The target is an OmpR/PhoB-type domain-containing protein from Paenibacillus.

Target sequence: MNEHKIYLRENCFIDFKKSIFMKKDLPCALTQNEIRLLELLTANSGQIVTYTALLAIFYDEIESRNLHVHMSRLRKKIEEVPRKPINLLSVRGIGYILVVQDPEIQRCAK

Starting antibody Fv, with its heavy chain (HC) and light chain (LC) each numbered sequentially: VH: DVQLVESGGGLVQPGGSLRLSCTVSGISISNYYMTWVRQAPGKGLEYIGYISTGGSTNYADSVKGRFTISKDTSKNTVYLQMNSLRAEDTAVYYCARNLTQLSQLDLWGQGTLVTVSS VL: DIQMTQSPSTLSASVGDRVTITCQSSQNSDDGLIVSWYQQKPGKAPKLLIYWDYILQSGVPSRFSGSGSGTEFTLTISSLQPDDFATYYCAGVRYGSPATFGQGTKLEIK

Folding the sequences together gives this model.
């Protein structure tokens, strides 16, 4: 298993080693904060990560109060249609969940 | 190959008890919420409850206090203990994997029939 | 306590028709309600079609779509195929609660 690459969907993956999101053949650079967010979200993939847990990444800095802005910017990089997300989903009043590609579904997709 | 196989169904008298098993292969149940859903003959689907990755459970009001969900991760098996059974508990019982906390029941077993009749 | 009221109970349609099935919820999407859709054929386990209101499950044909917000949610089949004659269920869930299924809609050949 390639531990530094996490696929969200077919041909779209986070490369933690290079700090990029590969959208098919198009690389998108990820900021340090976006990498830290994605590390927490992927470590808990398929499970809701609370606002408190996500904000702890920023050590309660003032910019971290704008969590939804950071998530909106991240969606612009990783989603096909940012306003209709399929991977980075907001669970209202609770937190965010990152839905990644299931390895079993990938094997059966042919 | 991922496969969920329910077993332990059968005929039981009202007031009786029955334990269902869901044996899973191809994935580890420790990584997913596991869910029970039932369907009375000719009727719709009814959610029973789940067991979380950490072992916490939640139940529909219709079965709360009578049914218990547990798991044995060493056997990769989920259990449904049914006590104080009633005629209205007659159904096909399915187990399902919940892929995400968004109630994404993407893998289902074939079901096992429980008949509660005197 | 989520109540999901599905309509119609039975729907007759021909191959090639556009079909819409509706589900009304006692809870609002603003309160964290999430809706999924399942297909079931006689003697078979249900099959997930749509989750999180509109996200198509992997391997499900693109003629299926989900939409809705507030208290009303719809499943649409854009061009009905012979394989689509089945019973359809919506399911509503809020984080931390058990799901609730609608009563089902039987889609029959006209």
């Amino acid at each position: 298993m390639n531990e530094h690459k996490i696929y969200l969907r077919e041909n779209c993956f986070i490369d933690f080693k290079k700090s990029i999101f590969m959208k098919k053949d198009l690389p998108c650079a990820l900021t340090q904060n976006e990498i830290r967010l994605l590390e927490l979200l992927t470590a808990n993939s398929g499970q809701i990560v609370t606002y408190t847990a996500l904000l702890a990444i920023f050590y309660d800095e003032i910019e971290s109060r704008n969590l939804h802005v950071h998530m909106s910017r991240l969606r612009k990089k990783i989603e096909e249609v940012p306003r209709k997300p399929i991977n980075l989903l907001s669970v209202r009043g609770i937190g965010y969940i990152l839905v990644v590609q299931d390895p079993e579904i990938q094997r059966c997709a042919k | 190959d991922v496969q969920l196989v329910e077993s332990g169904g059968g005929l039981v008298q009202p007031g009786g008890s029955l334990r269902l098993s869901c044996t899973v292969s191809g994935i580890s149940i420790s990584n997913y919420y596991m869910t029970w859903v039932r369907q009375a003959p000719g009727k719709g689907l009814e959610y029973i409850g789940y067991i979380s990755t950490g072992g916490s459970t939640n139940y529909a009001d219709s079965v709360k206090g009578r049914f218990t969900i547990s798991k044995d991760t060493s056997k990769n098996t989920v259990y449904l203990q049914m006590n104080s059974l009633r005629a209205e508990d007659t159904a096909v019982y399915y187990c399902a994997r919940n892929l995400t906390q968004l109630s994404q029941l993407d893998l289902w077993g074939q079901g096992t029939l429980v008949t509660v009749s005197s | 306590d989520i109540q999901m009221t599905q309509s119609p109970s039975t729907l007759s349609a021909s191959v090639g028709d556009r079909v819409t099935i509706t589900c009304q919820s006692s809870q609002n999407s603003d309160d964290g309600l999430i809706v999924s859709w399942y297909q079931q054929k006689p003697g078979k386990a249900p099959k997930l079609l749509i989750y999180w209101d509109y996200i198509l499950q992997s391997g499900v044909p693109s003629r299926f779509s989900g939409s809705g917000s507030g208290t009303e949610f719809t499943l649409t089949i854009s061009s009905l195929q012979p394989d689509d004659f089945a019973t359809y269920y919506c399911a509503g869930v809020r984080y931390g609660s058990p799901a609730t299924f609608g009563q089902g809609t039987k889609l029959e050949i006209k």

All structures and binding effects here are computed predictions, and experiments might show something different.

## LC position 55

What does LC I55→V do to affinity for the target?

It sharply lowers predicted affinity, so the starting design remains the parent, the design on which each new mutant is built. In CDR-L2, I55 rests against target I86 and L89. Valine is one carbon shorter and may not reach across both, though the mutant has no reliable pose to confirm this.

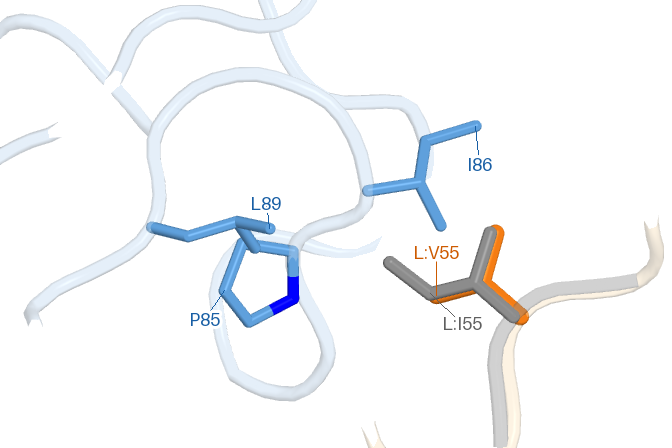
LC I55→V overlaid on the parent's pose near target P85, I86 and L89, with the old side chain gray, the new one orange and the target blue. Only one of the repeated predictions is pictured each time, with dashes for its possible hydrogen bonds; the text counts only contacts that most of the models share.

## LC position 29

LC S29→I: keep or toss, binding-wise?

Toss; predicted binding is far worse. S29 in CDR-L1 has no lasting contact with the target, and the mutant cannot be placed with confidence. The contacts don't explain the loss, though a branched, hydrophobic side chain might disturb the loop.

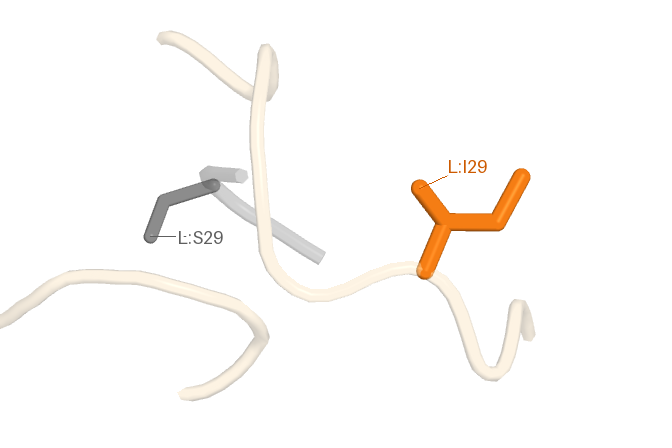
LC S29→I overlaid on the parent's pose, with no target residue near enough to draw.

## LC position 52

May I ask whether the LC W52→F mutant binds the target less or more avidly than the parent?

Much less avidly, the prediction says, and it is dropped. W52 in CDR-L2 lies against L89 on a target strand. Phenylalanine offers a smaller ring with no hydrogen-bond donor, but without a dependable pose, neither difference can be blamed.

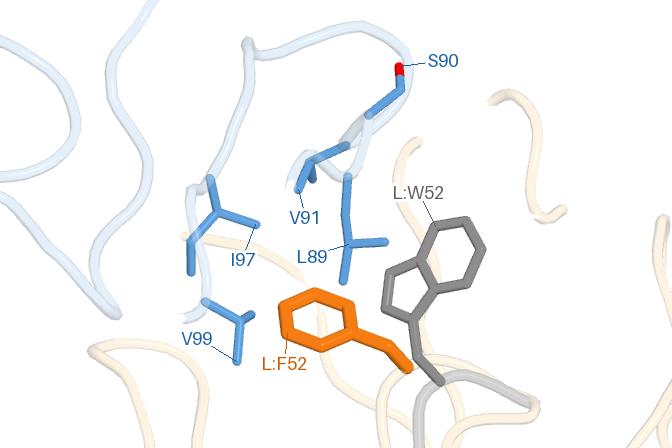
LC W52→F beside target L89, S90, V91, I97 and V99.

## HC position 53 and LC position 95

Briefly: HC T53→S with LC Y95→D, and binding?

The pair severely impairs predicted binding and is dropped. T53 in CDR-H2 only grazes target Q47, while Y95 in CDR-L3 covers target I48 and I94. No clear pose emerges. Placing a charge against two isoleucines is the likelier problem, but the replacements are not tested separately.

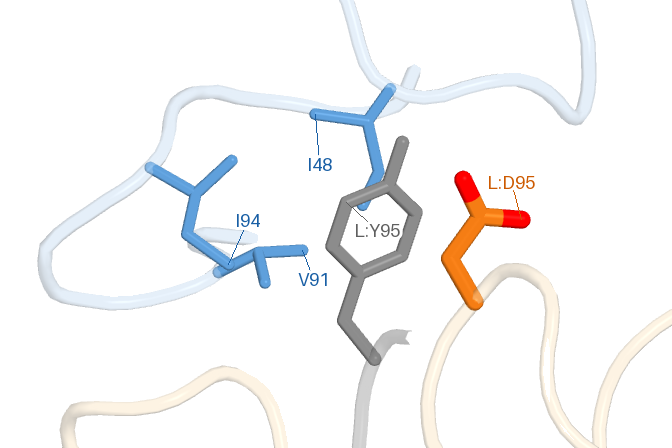
LC Y95→D beside target I48, V91 and I94.

## HC position 102

Does HC L102→N raise binding?

It doesn't; predicted binding falls steeply, and leucine stays. L102 in CDR-H3 meets I97 on a target strand. Asparagine is similar in size but polar, so it probably suits this hydrophobic spot poorly. The mutant's own pose is uncertain.

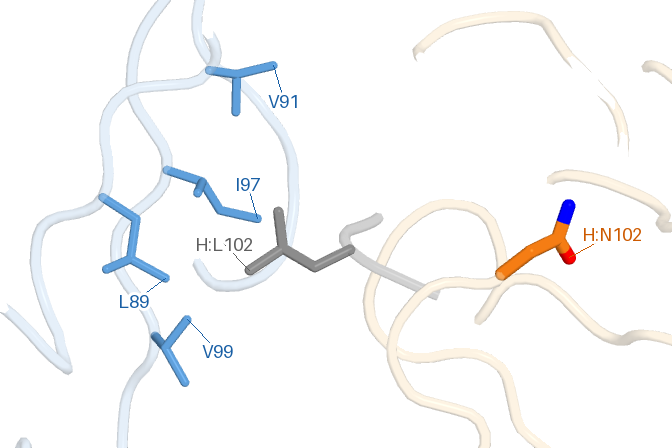
HC L102→N overlaid on the parent's pose near target L89, V91, I97 and V99.

## LC position 93

What does LC V93→F do to affinity?

It raises predicted affinity, and this mutant becomes the parent. Neither residue at this CDR-L3 position touches the target consistently, so the contacts offer no explanation. The larger ring may help support the antibody's own loops.

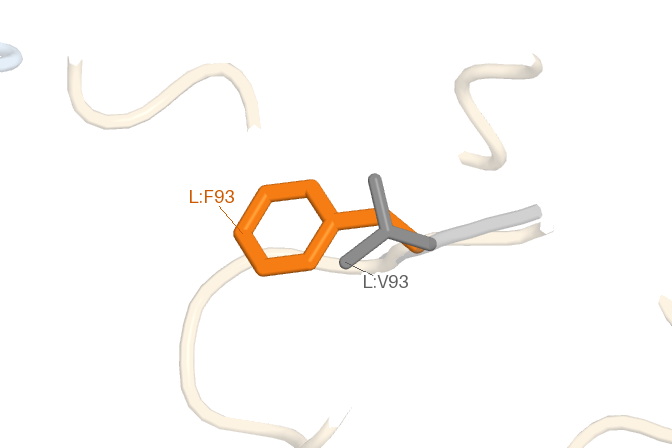
LC V93→F, with no target residue near enough to draw.

## HC position 31

HC N31→L: keep or toss?

Either; predicted binding is about the same, and the parent retains asparagine. Neither side chain makes a stable target contact from this CDR-H1 position, so the added hydrophobic surface seems to have nothing to work on.

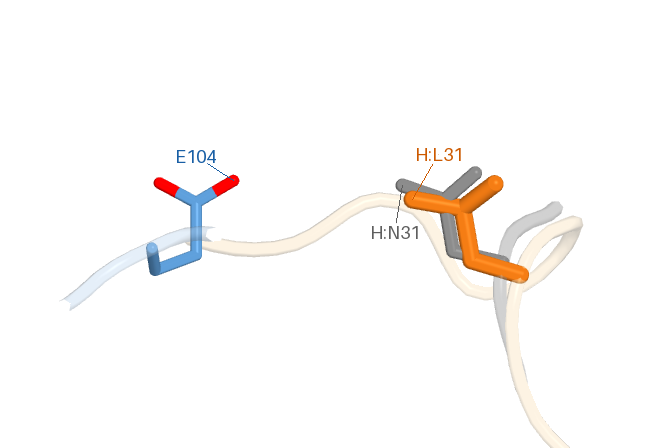
HC N31→L near target E104.

## HC position 102 again

Would the HC L102→G mutant bind less or more avidly than the parent?

Less avidly, by prediction, so it is set aside. Glycine gives up leucine's contact with target I97. LC W52 now reaches I97 and HC Y33 meets target Q47, but these gains apparently fall short. Together with the asparagine result, this suggests that the position needs a substantial hydrophobic side chain.

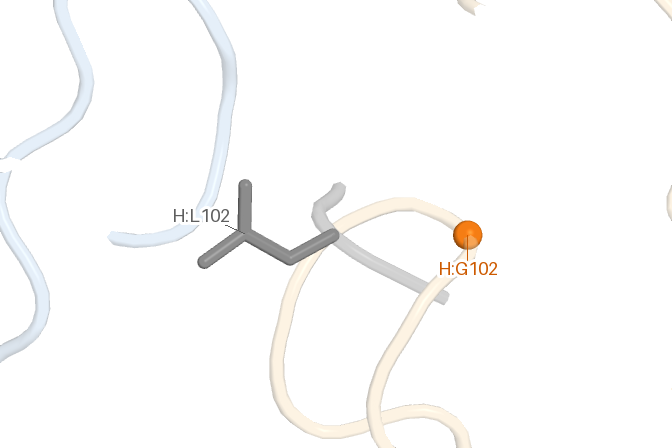
HC L102→G, with the parent overlaid on the new pose and no target residue near enough to draw.

## LC positions 30 and 95

In short: LC D30→E with LC Y95→W, and binding?

They impair predicted binding, and neither is kept. In CDR-L1, D30 only brushes target R92, and E30 does little more, brushing R92 and G93. W95 holds target I48 but loses I94.

The pose also shifts. HC S28 and N31 gain hydrogen bonds to target E104, and N31 meets target P103. However, HC R97 loses its salt bridge to target D102, and HC T100 and Q101 let go of target G46. Loosening CDR-H3 plausibly outweighs the gains, though either replacement could be responsible.

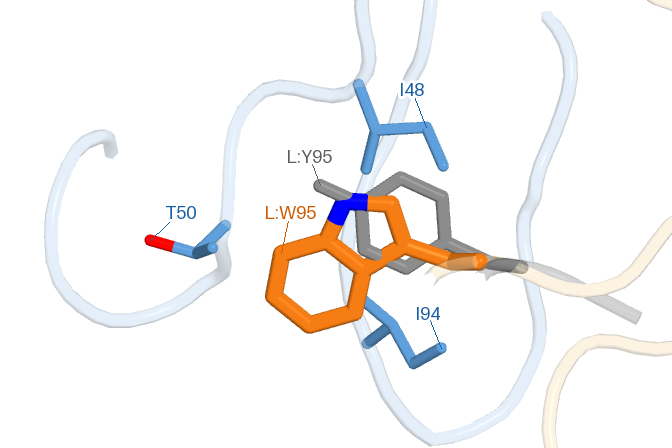
LC Y95→W beside target I48, T50 and I94.

## HC position 101

Does HC Q101→N raise binding?

It doesn't; it lowers predicted binding, and glutamine stays. From CDR-H3, Q101 lies along target Q47 and I48, hydrogen-bonds to the I48 backbone and forms a backbone-to-backbone bond with G46. Asparagine keeps the G46 bond and Q47 contact and adds a hydrogen bond to Q47, while HC L99 meets target D102. Both links to I48 vanish, however, suggesting that glutamine's extra carbon supplies the necessary reach.

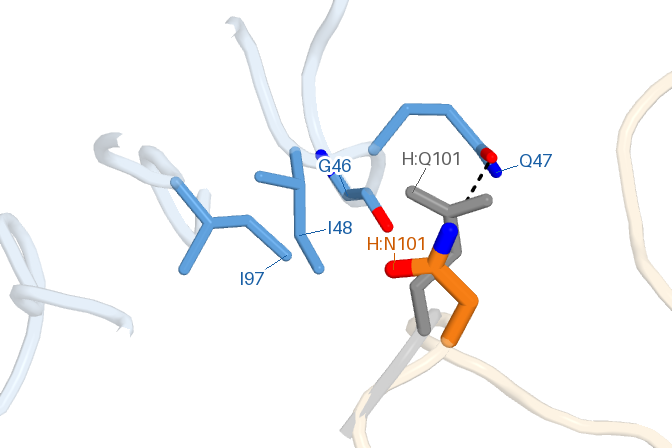
HC Q101→N beside target G46, Q47, I48 and I97.

## HC positions 29 and 100

What do HC I29→L and HC T100→Q together do to affinity?

They greatly lower predicted affinity and are discarded. I29 in CDR-H1 has no regular target contact, whereas T100 in CDR-H3 sits against target G46. Glutamine may be too long for that close approach, or leucine may unsettle CDR-H1. With two changes and no trustworthy pose, the cause stays open.

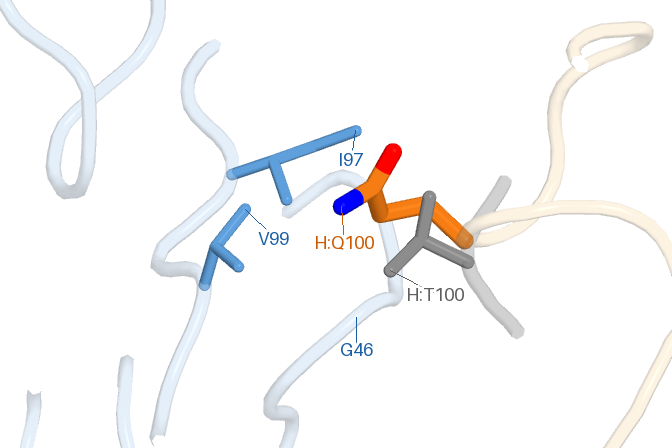
HC T100→Q beside target G46, I97 and V99.

## LC position 52 again

LC W52→F, now on the parent carrying LC F93: keep or toss?

Keep; predicted binding improves, making this the new parent. Here W52 touches target L89, S90 and V91, while phenylalanine touches only L89, so more contact is not the explanation. The same replacement fared very badly before LC V93→F. Its effect may depend on that background, or the earlier failure may reflect uncertainty in finding a pose.

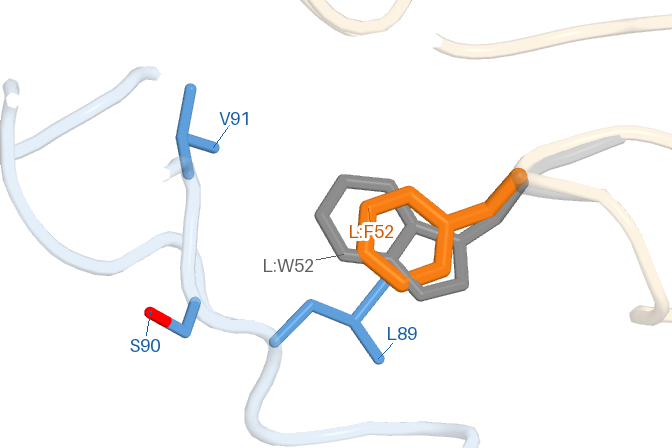
LC W52→F beside target L89, S90 and V91.

## HC position 101 and LC position 51

May I ask whether HC Q101→D with LC Y51→V binds less or more avidly than the parent?

Far less avidly in the prediction, so both are dropped. Q101 grips the target's G46–I48 loop, while framework residue Y51 just skims target V99. The mutant has no convincing pose. Aspartate is as short as asparagine and lacks an amide to donate a hydrogen bond, which makes it suspect, but losing the Y51 ring could also matter.

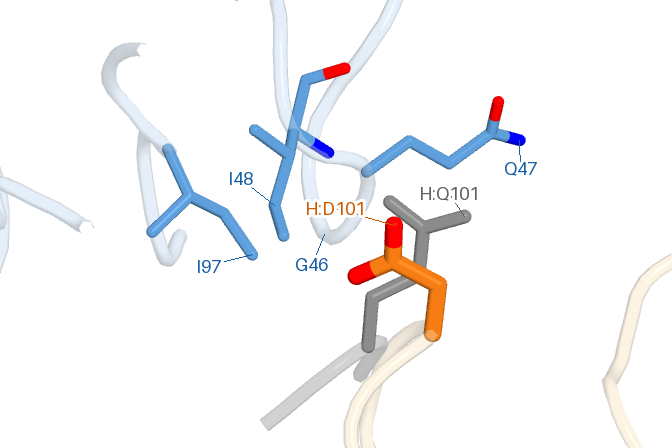
HC Q101→D overlaid on the parent's pose near target G46, Q47, I48 and I97.

## LC position 54

Briefly: LC Y54→R and binding?

It impairs predicted binding, and tyrosine stays. Y54 in CDR-L2 leans on target K84 and hydrogen-bonds to the P85 backbone. Arginine loses that bond and makes only glancing contact with either residue. Its positive charge is probably unwelcome beside the lysine as well.

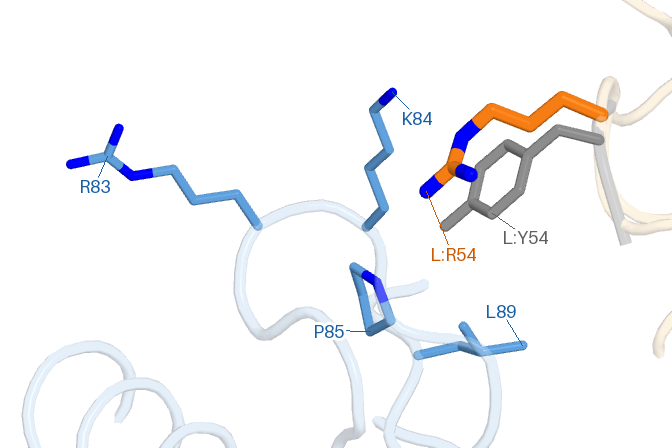
LC Y54→R beside target R83, K84, P85 and L89.

## LC positions 52 and 58

Do LC F52→Y and LC S58→H together raise binding?

They do, according to the prediction, and both enter the parent. Y52 keeps a ring against target L89 and adds a hydrogen bond to the S90 backbone, presumably through its hydroxyl. Also in CDR-L2, H58 settles against target I105, which serine hardly reached. HC D1 no longer sits close to the like-charged target E104. Each change could help, but their shares cannot be separated.

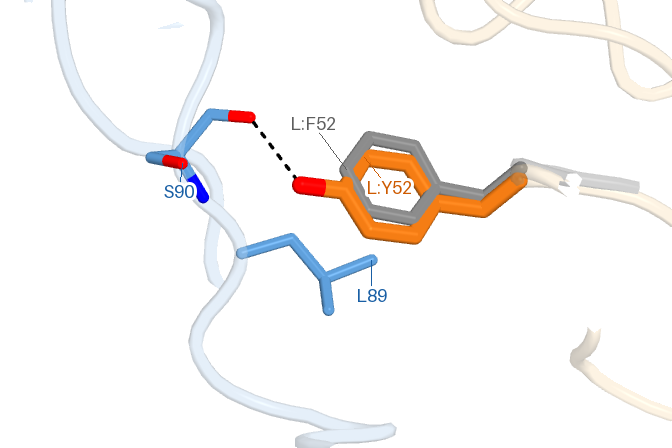
LC F52→Y beside target L89 and S90.

## LC position 95

What does LC Y95→L do to affinity?

It lowers predicted affinity, so the parent stands. Leucine still touches target I48 and I94, and LC D30 gains a salt bridge to target R92, so the contacts alone don't explain the decline. Tyrosine's flat ring may simply fit the two isoleucines better.

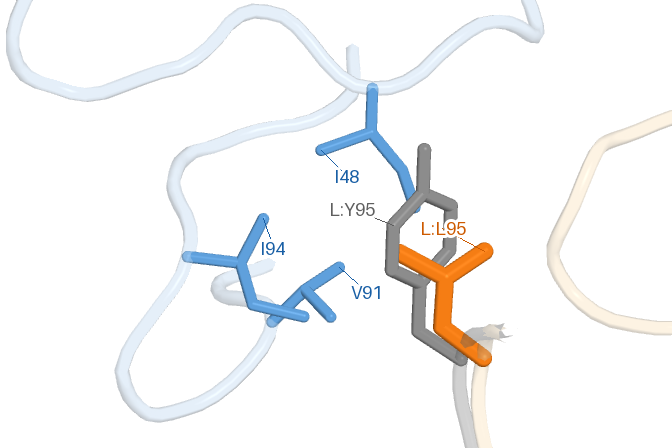
LC Y95→L beside target I48, V91 and I94.

## The resulting design

The best design carries LC V93→F, LC W52→Y (by way of phenylalanine) and LC S58→H. It has a confidently modelled interface and is predicted to bind far better than the starting antibody.

Its sequence is: VH: DVQLVESGGGLVQPGGSLRLSCTVSGISISNYYMTWVRQAPGKGLEYIGYISTGGSTNYADSVKGRFTISKDTSKNTVYLQMNSLRAEDTAVYYCARNLTQLSQLDLWGQGTLVTVSS VL: DIQMTQSPSTLSASVGDRVTITCQSSQNSDDGLIVSWYQQKPGKAPKLLIYYDYILQHGVPSRFSGSGSGTEFTLTISSLQPDDFATYYCAGFRYGSPATFGQGTKLEIK

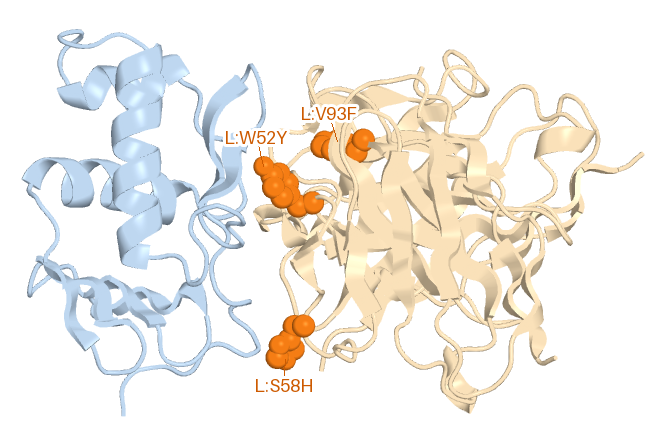
The final complex, with the target pale blue, the antibody pale orange and the side chains that differ from the start as orange spheres.

## What this target wants from a binder

The predictions favor hydrophobic side chains fitted to the target's isoleucines and leucine, backed by hydrogen bonds to its backbone. In CDR-H3, that means leucine at HC 102 against target I97, and glutamine at HC 101, long enough to reach target I48. Compact HC T100 sits against target G46 and V99, and HC R97 pairs with target D102, although neither is tested alone.

On the light chain, they favor isoleucine at 55 against target I86 and L89, and tyrosines at 52, 54 and 95. The first two tyrosines combine ring contact with hydrogen bonds to the backbone of target S90 and P85, respectively, and the third covers target I48 and I94. LC H58 adds contact with target I105, though its benefit is seen only together with Y52. LC F93 helps without steadily touching the target.

The predictions discourage shortening HC Q101 or LC I55, putting a polar residue or glycine at HC 102, bringing positive charge toward target K84, and trading away LC Y95. Positions away from the contact surface also need care, as LC S29→I shows, and new contacts are no guarantee of better predicted binding when established ones are lost.